Designing a minibinder against a Sporocytophaga RNA 2',3'-cyclic phosphodiesterase

The target is RNA 2',3'-cyclic phosphodiesterase from Sporocytophaga, possibly just one domain of it: MSEHRLFVALPLPDQTKKLIGEYQANLQTQIKWIPRDNLHITLAFIGETSFERISGINSVLKKVSDSFPIFSLTINNIRAVKGSSGMIWVTFEENQFYTSLAISLREKLNLNEKRKPLPHINLARLKKPTYREPLSEDPKFEAHTIHFTKIELWKSALTPTGAEYKVISSFPLKLNGDHSH

The starting minibinder is: NYNFGFTEKEMESIFQQVRKLVKELRKAGASDKEIEDFVDDIISSLADFYDDDDFEKKLESLVDE

Modelled complex:
Amino acid sequence: MSEHRLFVALPLPDQTKKLIGEYQANLQTQIKWIPRDNLHITLAFIGETSFERISGINSVLKKVSDSFPIFSLTINNIRAVKGSSGMIWVTFEENQFYTSLAISLREKLNLNEKRKPLPHINLARLKKPTYREPLSEDPKFEAHTIHFTKIELWKSALTPTGAEYKVISSFPLKLNGDHSH
Amino acid sequence: NYNFGFTEKEMESIFQQVRKLVKELRKAGASDKEIEDFVDDIISSLADFYDDDDFEKKLESLVDE
């Protein structure tokens, strides 16, 4: 049995991934960027889980998504962050919908995460102290608001070609009735 | 206080899995450069799920084994 390392994600719309790709193409290419298909915002990390638990997790995610409204995040900036591994993040303005959703998922999945939810997109790992380079003032990012209409359960697996992410399940958020089809 | 991401047990499991994959790649004829690129790709993909300098250094050390 392969390991099922799971997390709950906000998937990015194609427009956002295209904008990120254009930004990345305009920078020096010595940065090893996270692949387009792996870009996401993490809501909750579940971790190594047996196959038998996936249906229960899906049940919880469906219940949460059925009652949680669609919402948006507005990009704050792109910055290098320090930690055990240097990273380049897209950061966002504070958002109570994101915070409430992340906390609800932690509670309903019985997760032991206590840190304040902090929305971000990880774009790259930095191997050297290149994080001091100015990353970008990109006007397209300053105006960009991302709309979220679903949450997803993602699986991470280690393979001979690298780490692979796969979408296990997808759950629409509740429409507020303004522009639903 | 609890960090976002992998537990200690998961980090050890990941390390052993990557170690096994590196050994298999070497047996299949992968060059030192190919092994380095593979380990770098793994670390880059996992970076958002851990905050542990020792774990990262252990993964990087597999390039030299």

All the structures and outcomes here are model predictions, and none has been measured experimentally.

For the first round, I14T/E36I/Y50M, the model expects binding to hold. On the binder's first helix, I14 rests against target R5, and threonine turns that into a hydrogen bond. Binder E36 and Y50 only graze the target, and their replacements make no lasting contact. This looks like an even trade, and we keep the starting design.

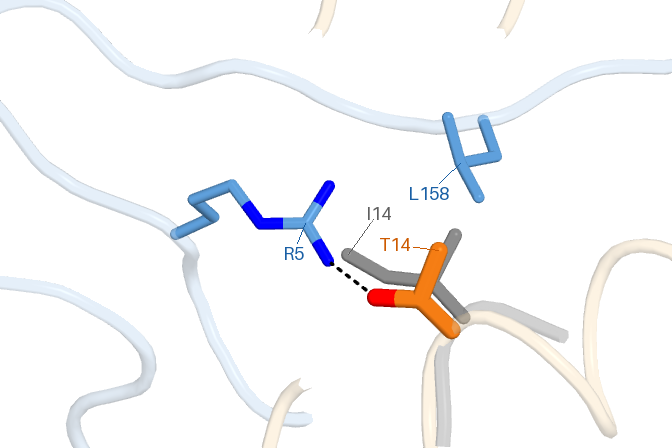
I14T beside target R5 and L158, with the old side chain gray, the new one orange and the target's residues blue. In every panel, a dashed line is a polar contact in that particular model; the text follows the consensus of the predictions, so the two can differ.

The short version for S13H/Q17E: better predicted binding. Both sit on the first helix. S13 hardly reaches target E48, whereas the longer histidine lies against it and forms a hydrogen bond. E17 keeps the glutamine's contact with target L158 and adds a salt bridge to target R5. Binder E36 and D40 also gain salt bridges, to target K127 and R125 respectively. Either mutation could be responsible, and both go forward.

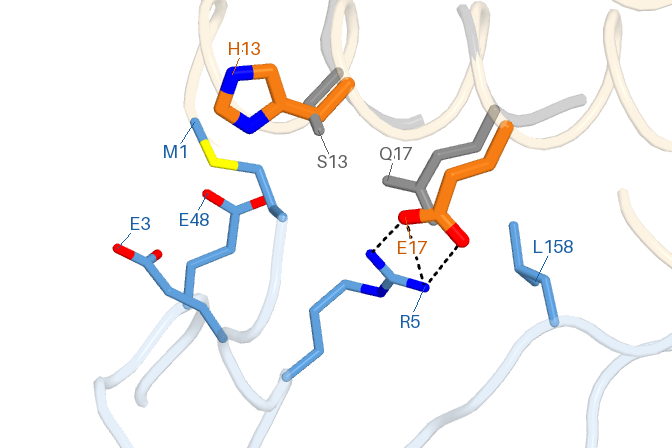
Q17E and S13H with target R5, E48 and L158.

Against the best design so far, N1Y/D41E/I42Y is predicted to lose heavily on affinity. The model cannot place this variant reliably, so we have only the old contacts to read. N1 touches target R115, and on the second helix D41 pairs with target K32 while I42 fits against target L158, G162 and A163. I suspect tyrosine is too bulky for that spot, but the other mutations may contribute.

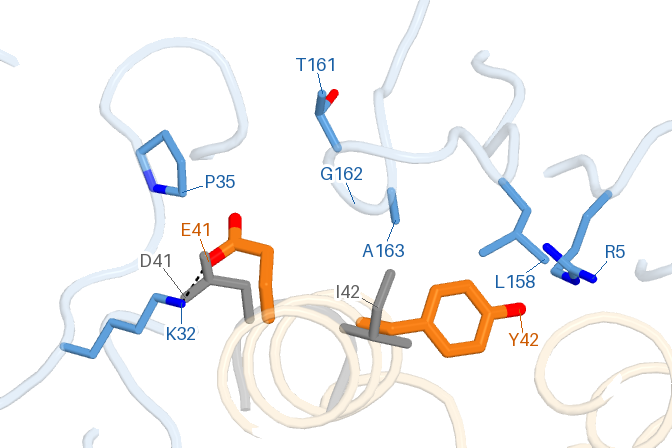
I42Y and D41E near target K32, L158, G162 and A163.

With F4M/D51N/D53Y, the model expects little change in binding. In the binder's opening loop, position 4 swaps contact with target R115 for E113. N51 retains the hydrogen bond to the backbone of target S84, loses the one to its side chain and touches target G83. Y53 sits more loosely by S84 than the aspartate does. These positions seem tolerant, but nothing is carried forward.

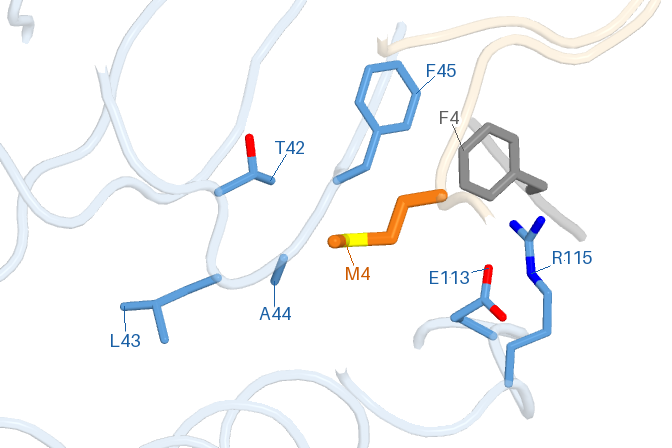
F4M with target F45, E113 and R115.

L21H/D37L is predicted to mean worse binding. L21, on the first helix, covers target L158, T159 and P160. Histidine keeps the T159 and P160 contacts but replaces the packing against L158 with a hydrogen bond to its backbone. Position 37 only brushes target K32 either way. Perhaps the hydrogen bond does not repay the lost nonpolar contact, though removing an acid near a lysine could also cost something.

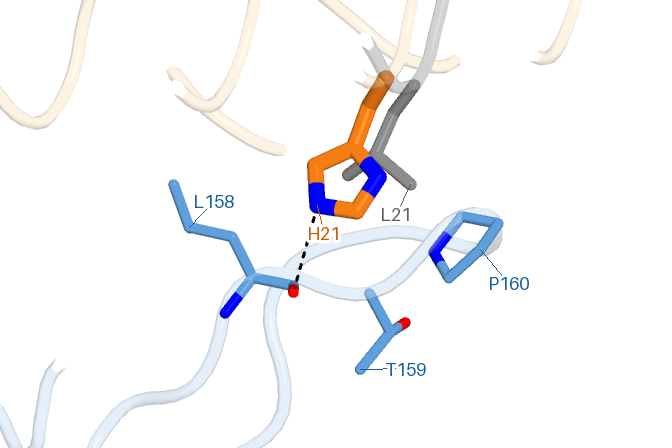
L21H against target L158, T159 and P160.

Compared with the best design so far, I43Q/S45V/D53E wins on predicted affinity. On the second helix, Q43 lies along target R125 as the isoleucine does, and its amide adds a hydrogen bond. V45 retains the backbone hydrogen bond to target Y165 and adds side-chain contact with Y165 and A163. E53 touches target S84 much as before. Binder D41 also gains a hydrogen bond to the A163 backbone, while E36 loses its salt bridge. A closer fit of the second helix is the plausible explanation, and all three are kept.

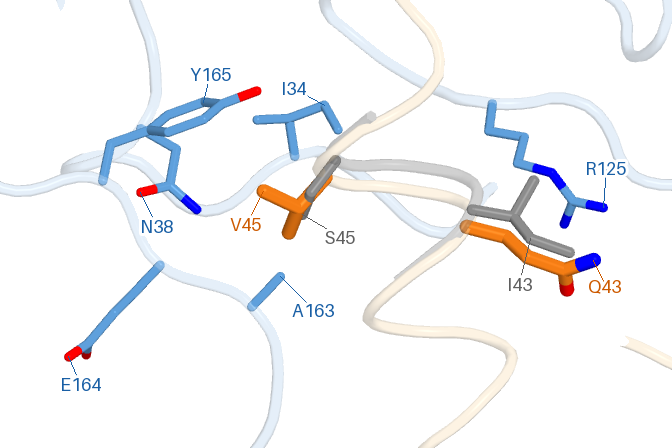
S45V and I43Q with target R125, A163 and Y165.

For F6A/Q43K/L46V, the model expects binding to fall. F6, in the opening loop, lies against target R5 and F45, and alanine reaches neither. K43 abandons target R125, as one might expect of like charges, and ends up loosely near target S84 and S85. V46 loses the leucine's faint contacts. The whole binder shifts, which makes the blame hard to divide.

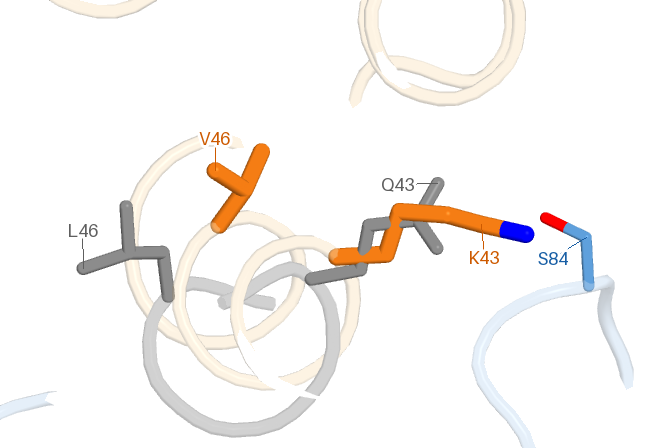
Q43K and L46V near target S84, with the old binder laid onto the new pose.

The short version for F6H/L25H/A47V: predicted binding is weaker. H25 gains a hydrogen bond to the backbone of target P160, and V47 touches target M87 and R125 just as the alanine does. H6, however, fails to hold target R5 and F45, and binder I42 slips off target L158. A smaller, more polar ring seems a poor substitute for F6, although that mutation is not isolated.

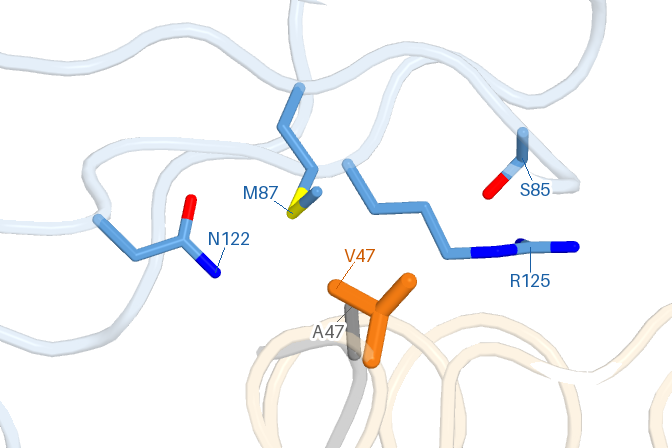
A47V with target S85, M87, N122 and R125.

F38M/Q43W/Y50F loses to the best design so far by a wide predicted margin. On the second helix, F38 spans target P160, T161 and G162, while methionine touches only P160. W43 still lies against target R125 but loses the hydrogen bond, and F50 loses an already marginal contact. Reduced coverage of the P160 loop and a bulky ring in place of the amide could both hurt.

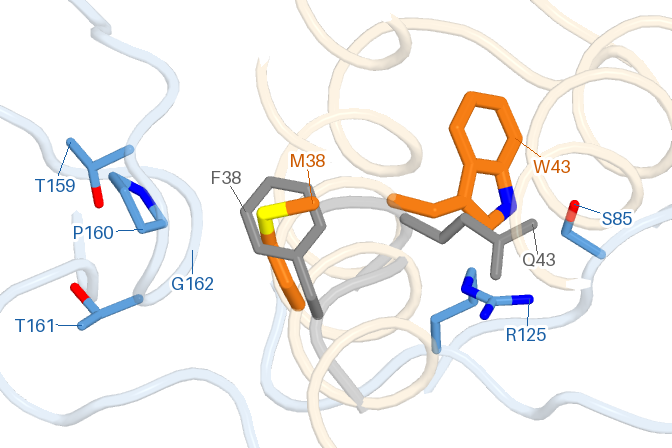
F38M and Q43W with target R125, P160, T161 and G162.

For Y2F/F4W/E10S, the model expects binding to fall sharply. F2 loses the tyrosine's contacts with target W89 and L118, and W4 finds no stable partner. E10, on the first helix, lies against target G47 and E48 and hydrogen bonds to the E48 backbone, despite the like charge. Serine relieves that repulsion but scarcely reaches E48. Binder F6 also leaves target R5, suggesting that this whole end loosens.

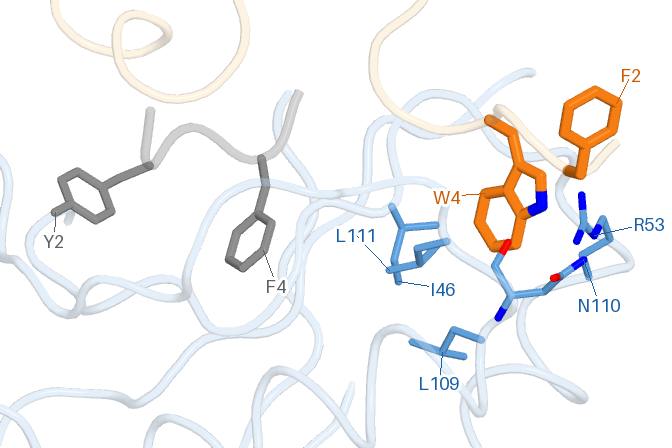
F4W and Y2F near target I46, R53 and L109 to L111, with the old binder laid onto the new pose.

The prediction for E10V/L25I is much worse binding. I25 makes firmer contact with target P160 than the leucine does. V10 still touches target E48, but its side chain cannot hydrogen bond to the backbone, and the contact with target G47 goes too. Once again F6 leaves target R5. I infer that E10's hydrogen bond is worth more than its charge costs.

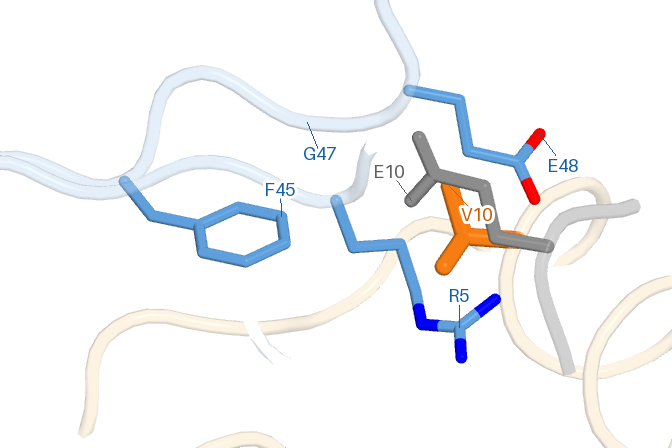
E10V with target R5, F45, G47 and E48.

Against the best design so far, V18I/L25A/I42D suffers a large predicted loss of affinity, and the model finds no convincing way to dock it. V18 and L25 have only glancing contacts, with target L158 and P160 respectively, though they may support the binder's fold. D42 would put a charge against the nonpolar surface of target L158, G162 and A163. Both variants that replace I42 lose a reliable placement, making it the leading suspect.

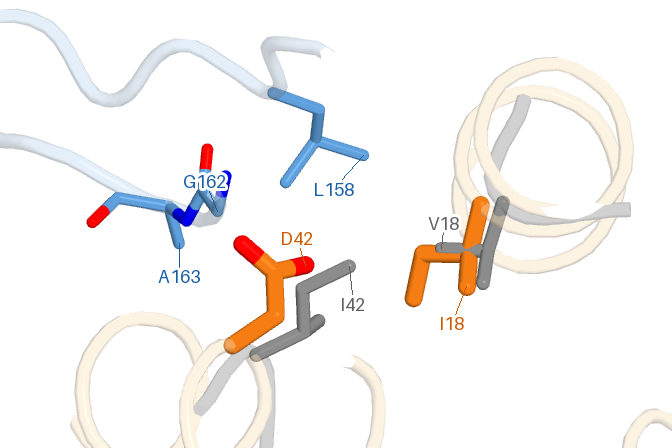
I42D and V18I by target L158, G162 and A163, with the variant laid onto the earlier design's pose.

With N3H/E10D/E60R, the model expects binding to drop. Position 3 stays peripheral. D10 keeps the unfavorable charge near target E48 but loses the packing and the backbone hydrogen bond, presumably because it is shorter. On the third helix, E60 forms a salt bridge with target R125, which arginine cannot do. Either loss could explain the result.

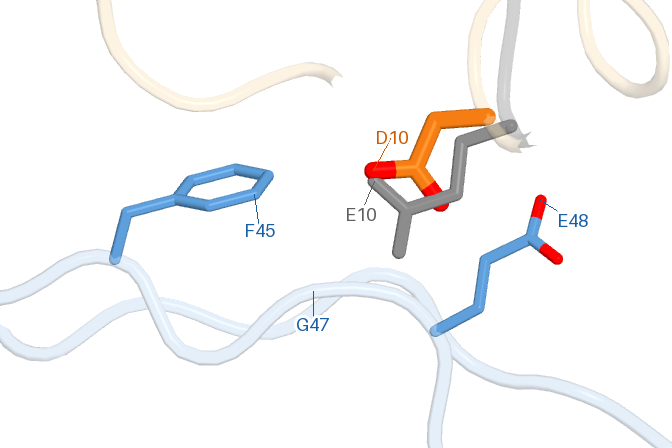
E10D beside target F45, G47 and E48.

The short version for F6I/F49W: predicted binding is far weaker. I6 loses target R5 and F45, like the other replacements there. F49, in the loop after the second helix, nestles among target F7, T42, F45 and Y165. Tryptophan keeps F7 and F45, reaches R5 and hydrogen bonds to Y165, but gives up T42. The larger ring may disturb its neighbors, since binder D48 loses target M87, but I cannot separate that from the loss of F6.

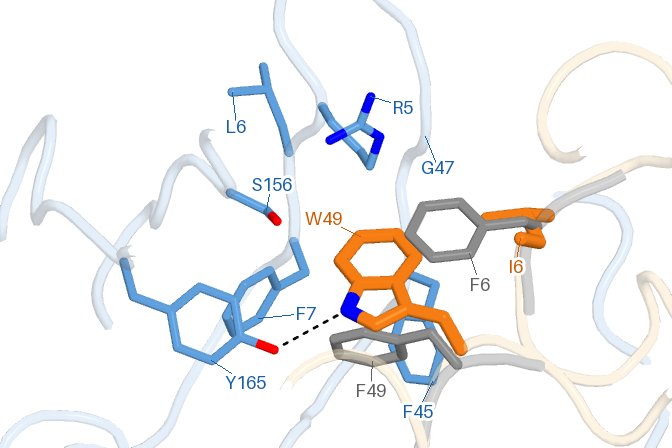
F49W and F6I with target R5, F7, F45 and Y165.

N1E/D52Y trails the best design so far in predicted affinity. Both original residues sit in loops and hydrogen bond through their backbones, N1 to target R115 and D52 to target S84. Neither bond survives, and binder E53 and E56 also let go of target S84 and S85. The side chains may matter indirectly, by shaping the loops.

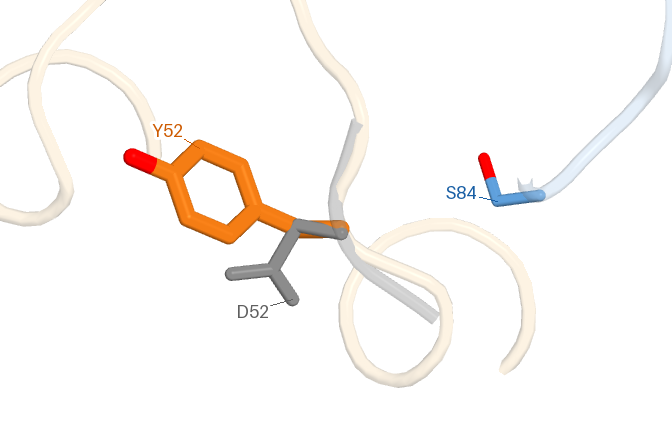
D52Y next to target S84.

For F4N/G5I/V45I, the model expects a steep fall in binding. N4 gains a backbone hydrogen bond to target R115, I5 meets target F45, and I45 keeps the valine's contacts with target A163 and Y165. Binder D41 does lose its bond to the A163 backbone, and F49 leaves target T42, but the contacts hardly explain so large a drop. Replacing a loop glycine with a branched residue might strain the backbone.

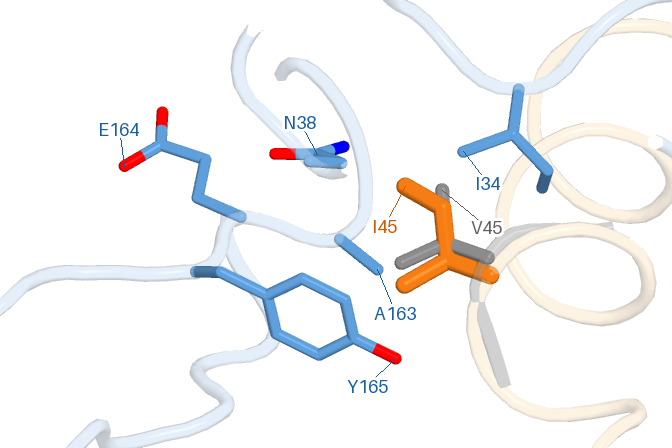
V45I with target I34, N38, A163 and Y165.

Y2R/V45N/E56D is expected to give better binding. R2 gives up target W89 and L118, so those contacts appear dispensable. D56 keeps the salt bridge to target R125 but drops the hydrogen bond to target S85. N45 preserves the A163 contact and the backbone bond to Y165 on the target, while reaching I34 and hydrogen bonding to N38. Next door, binder S44 gains a hydrogen bond to the backbone of target K32, and E36 recovers its salt bridge to target K127. N45 is the most plausible contributor, though it is not tested alone, and all three are kept.

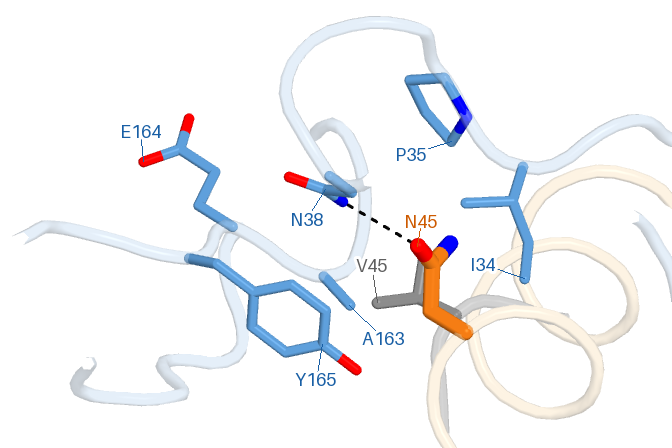
V45N with target I34, N38, A163 and Y165.

That variant is the best overall. Relative to the start it carries Y2R/S13H/Q17E/I43Q/S45N/D53E/E56D, with a confidently modelled interface and far better predicted binding: NRNFGFTEKEMEHIFQEVRKLVKELRKAGASDKEIEDFVDDIQSNLADFYDDEDFDKKLESLVDE

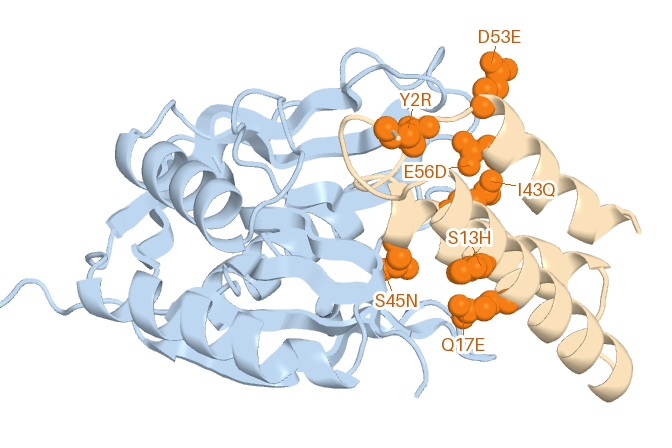
The whole final complex, with the target pale blue, the binder pale orange and the side chains that differ from the start as orange spheres.

Although the mutations always come in groups, the predictions favor a recognizable pattern. Binder L21, F38 and I42 supply nonpolar cover for the target stretch from L158 to A163, while phenylalanines at 6 and 49 meet target F45, along with R5 and F7 respectively. The target's basic residues favor acidic partners: E17 for R5, E36 and D40 for K127, and D56 and E60 for R125. Polar side chains with enough reach do well, namely E10 and H13 at target E48, Q43 at R125 and N45 at N38. Binder D48 and D52 add hydrogen bonds to target H120 and S84.

The predictions disfavor shortening E10, replacing either phenylalanine at 6 or 49, putting bulk or charge at 42, and bringing positive charge toward target R125. A new hydrogen bond looks most useful when the existing packing is largely preserved.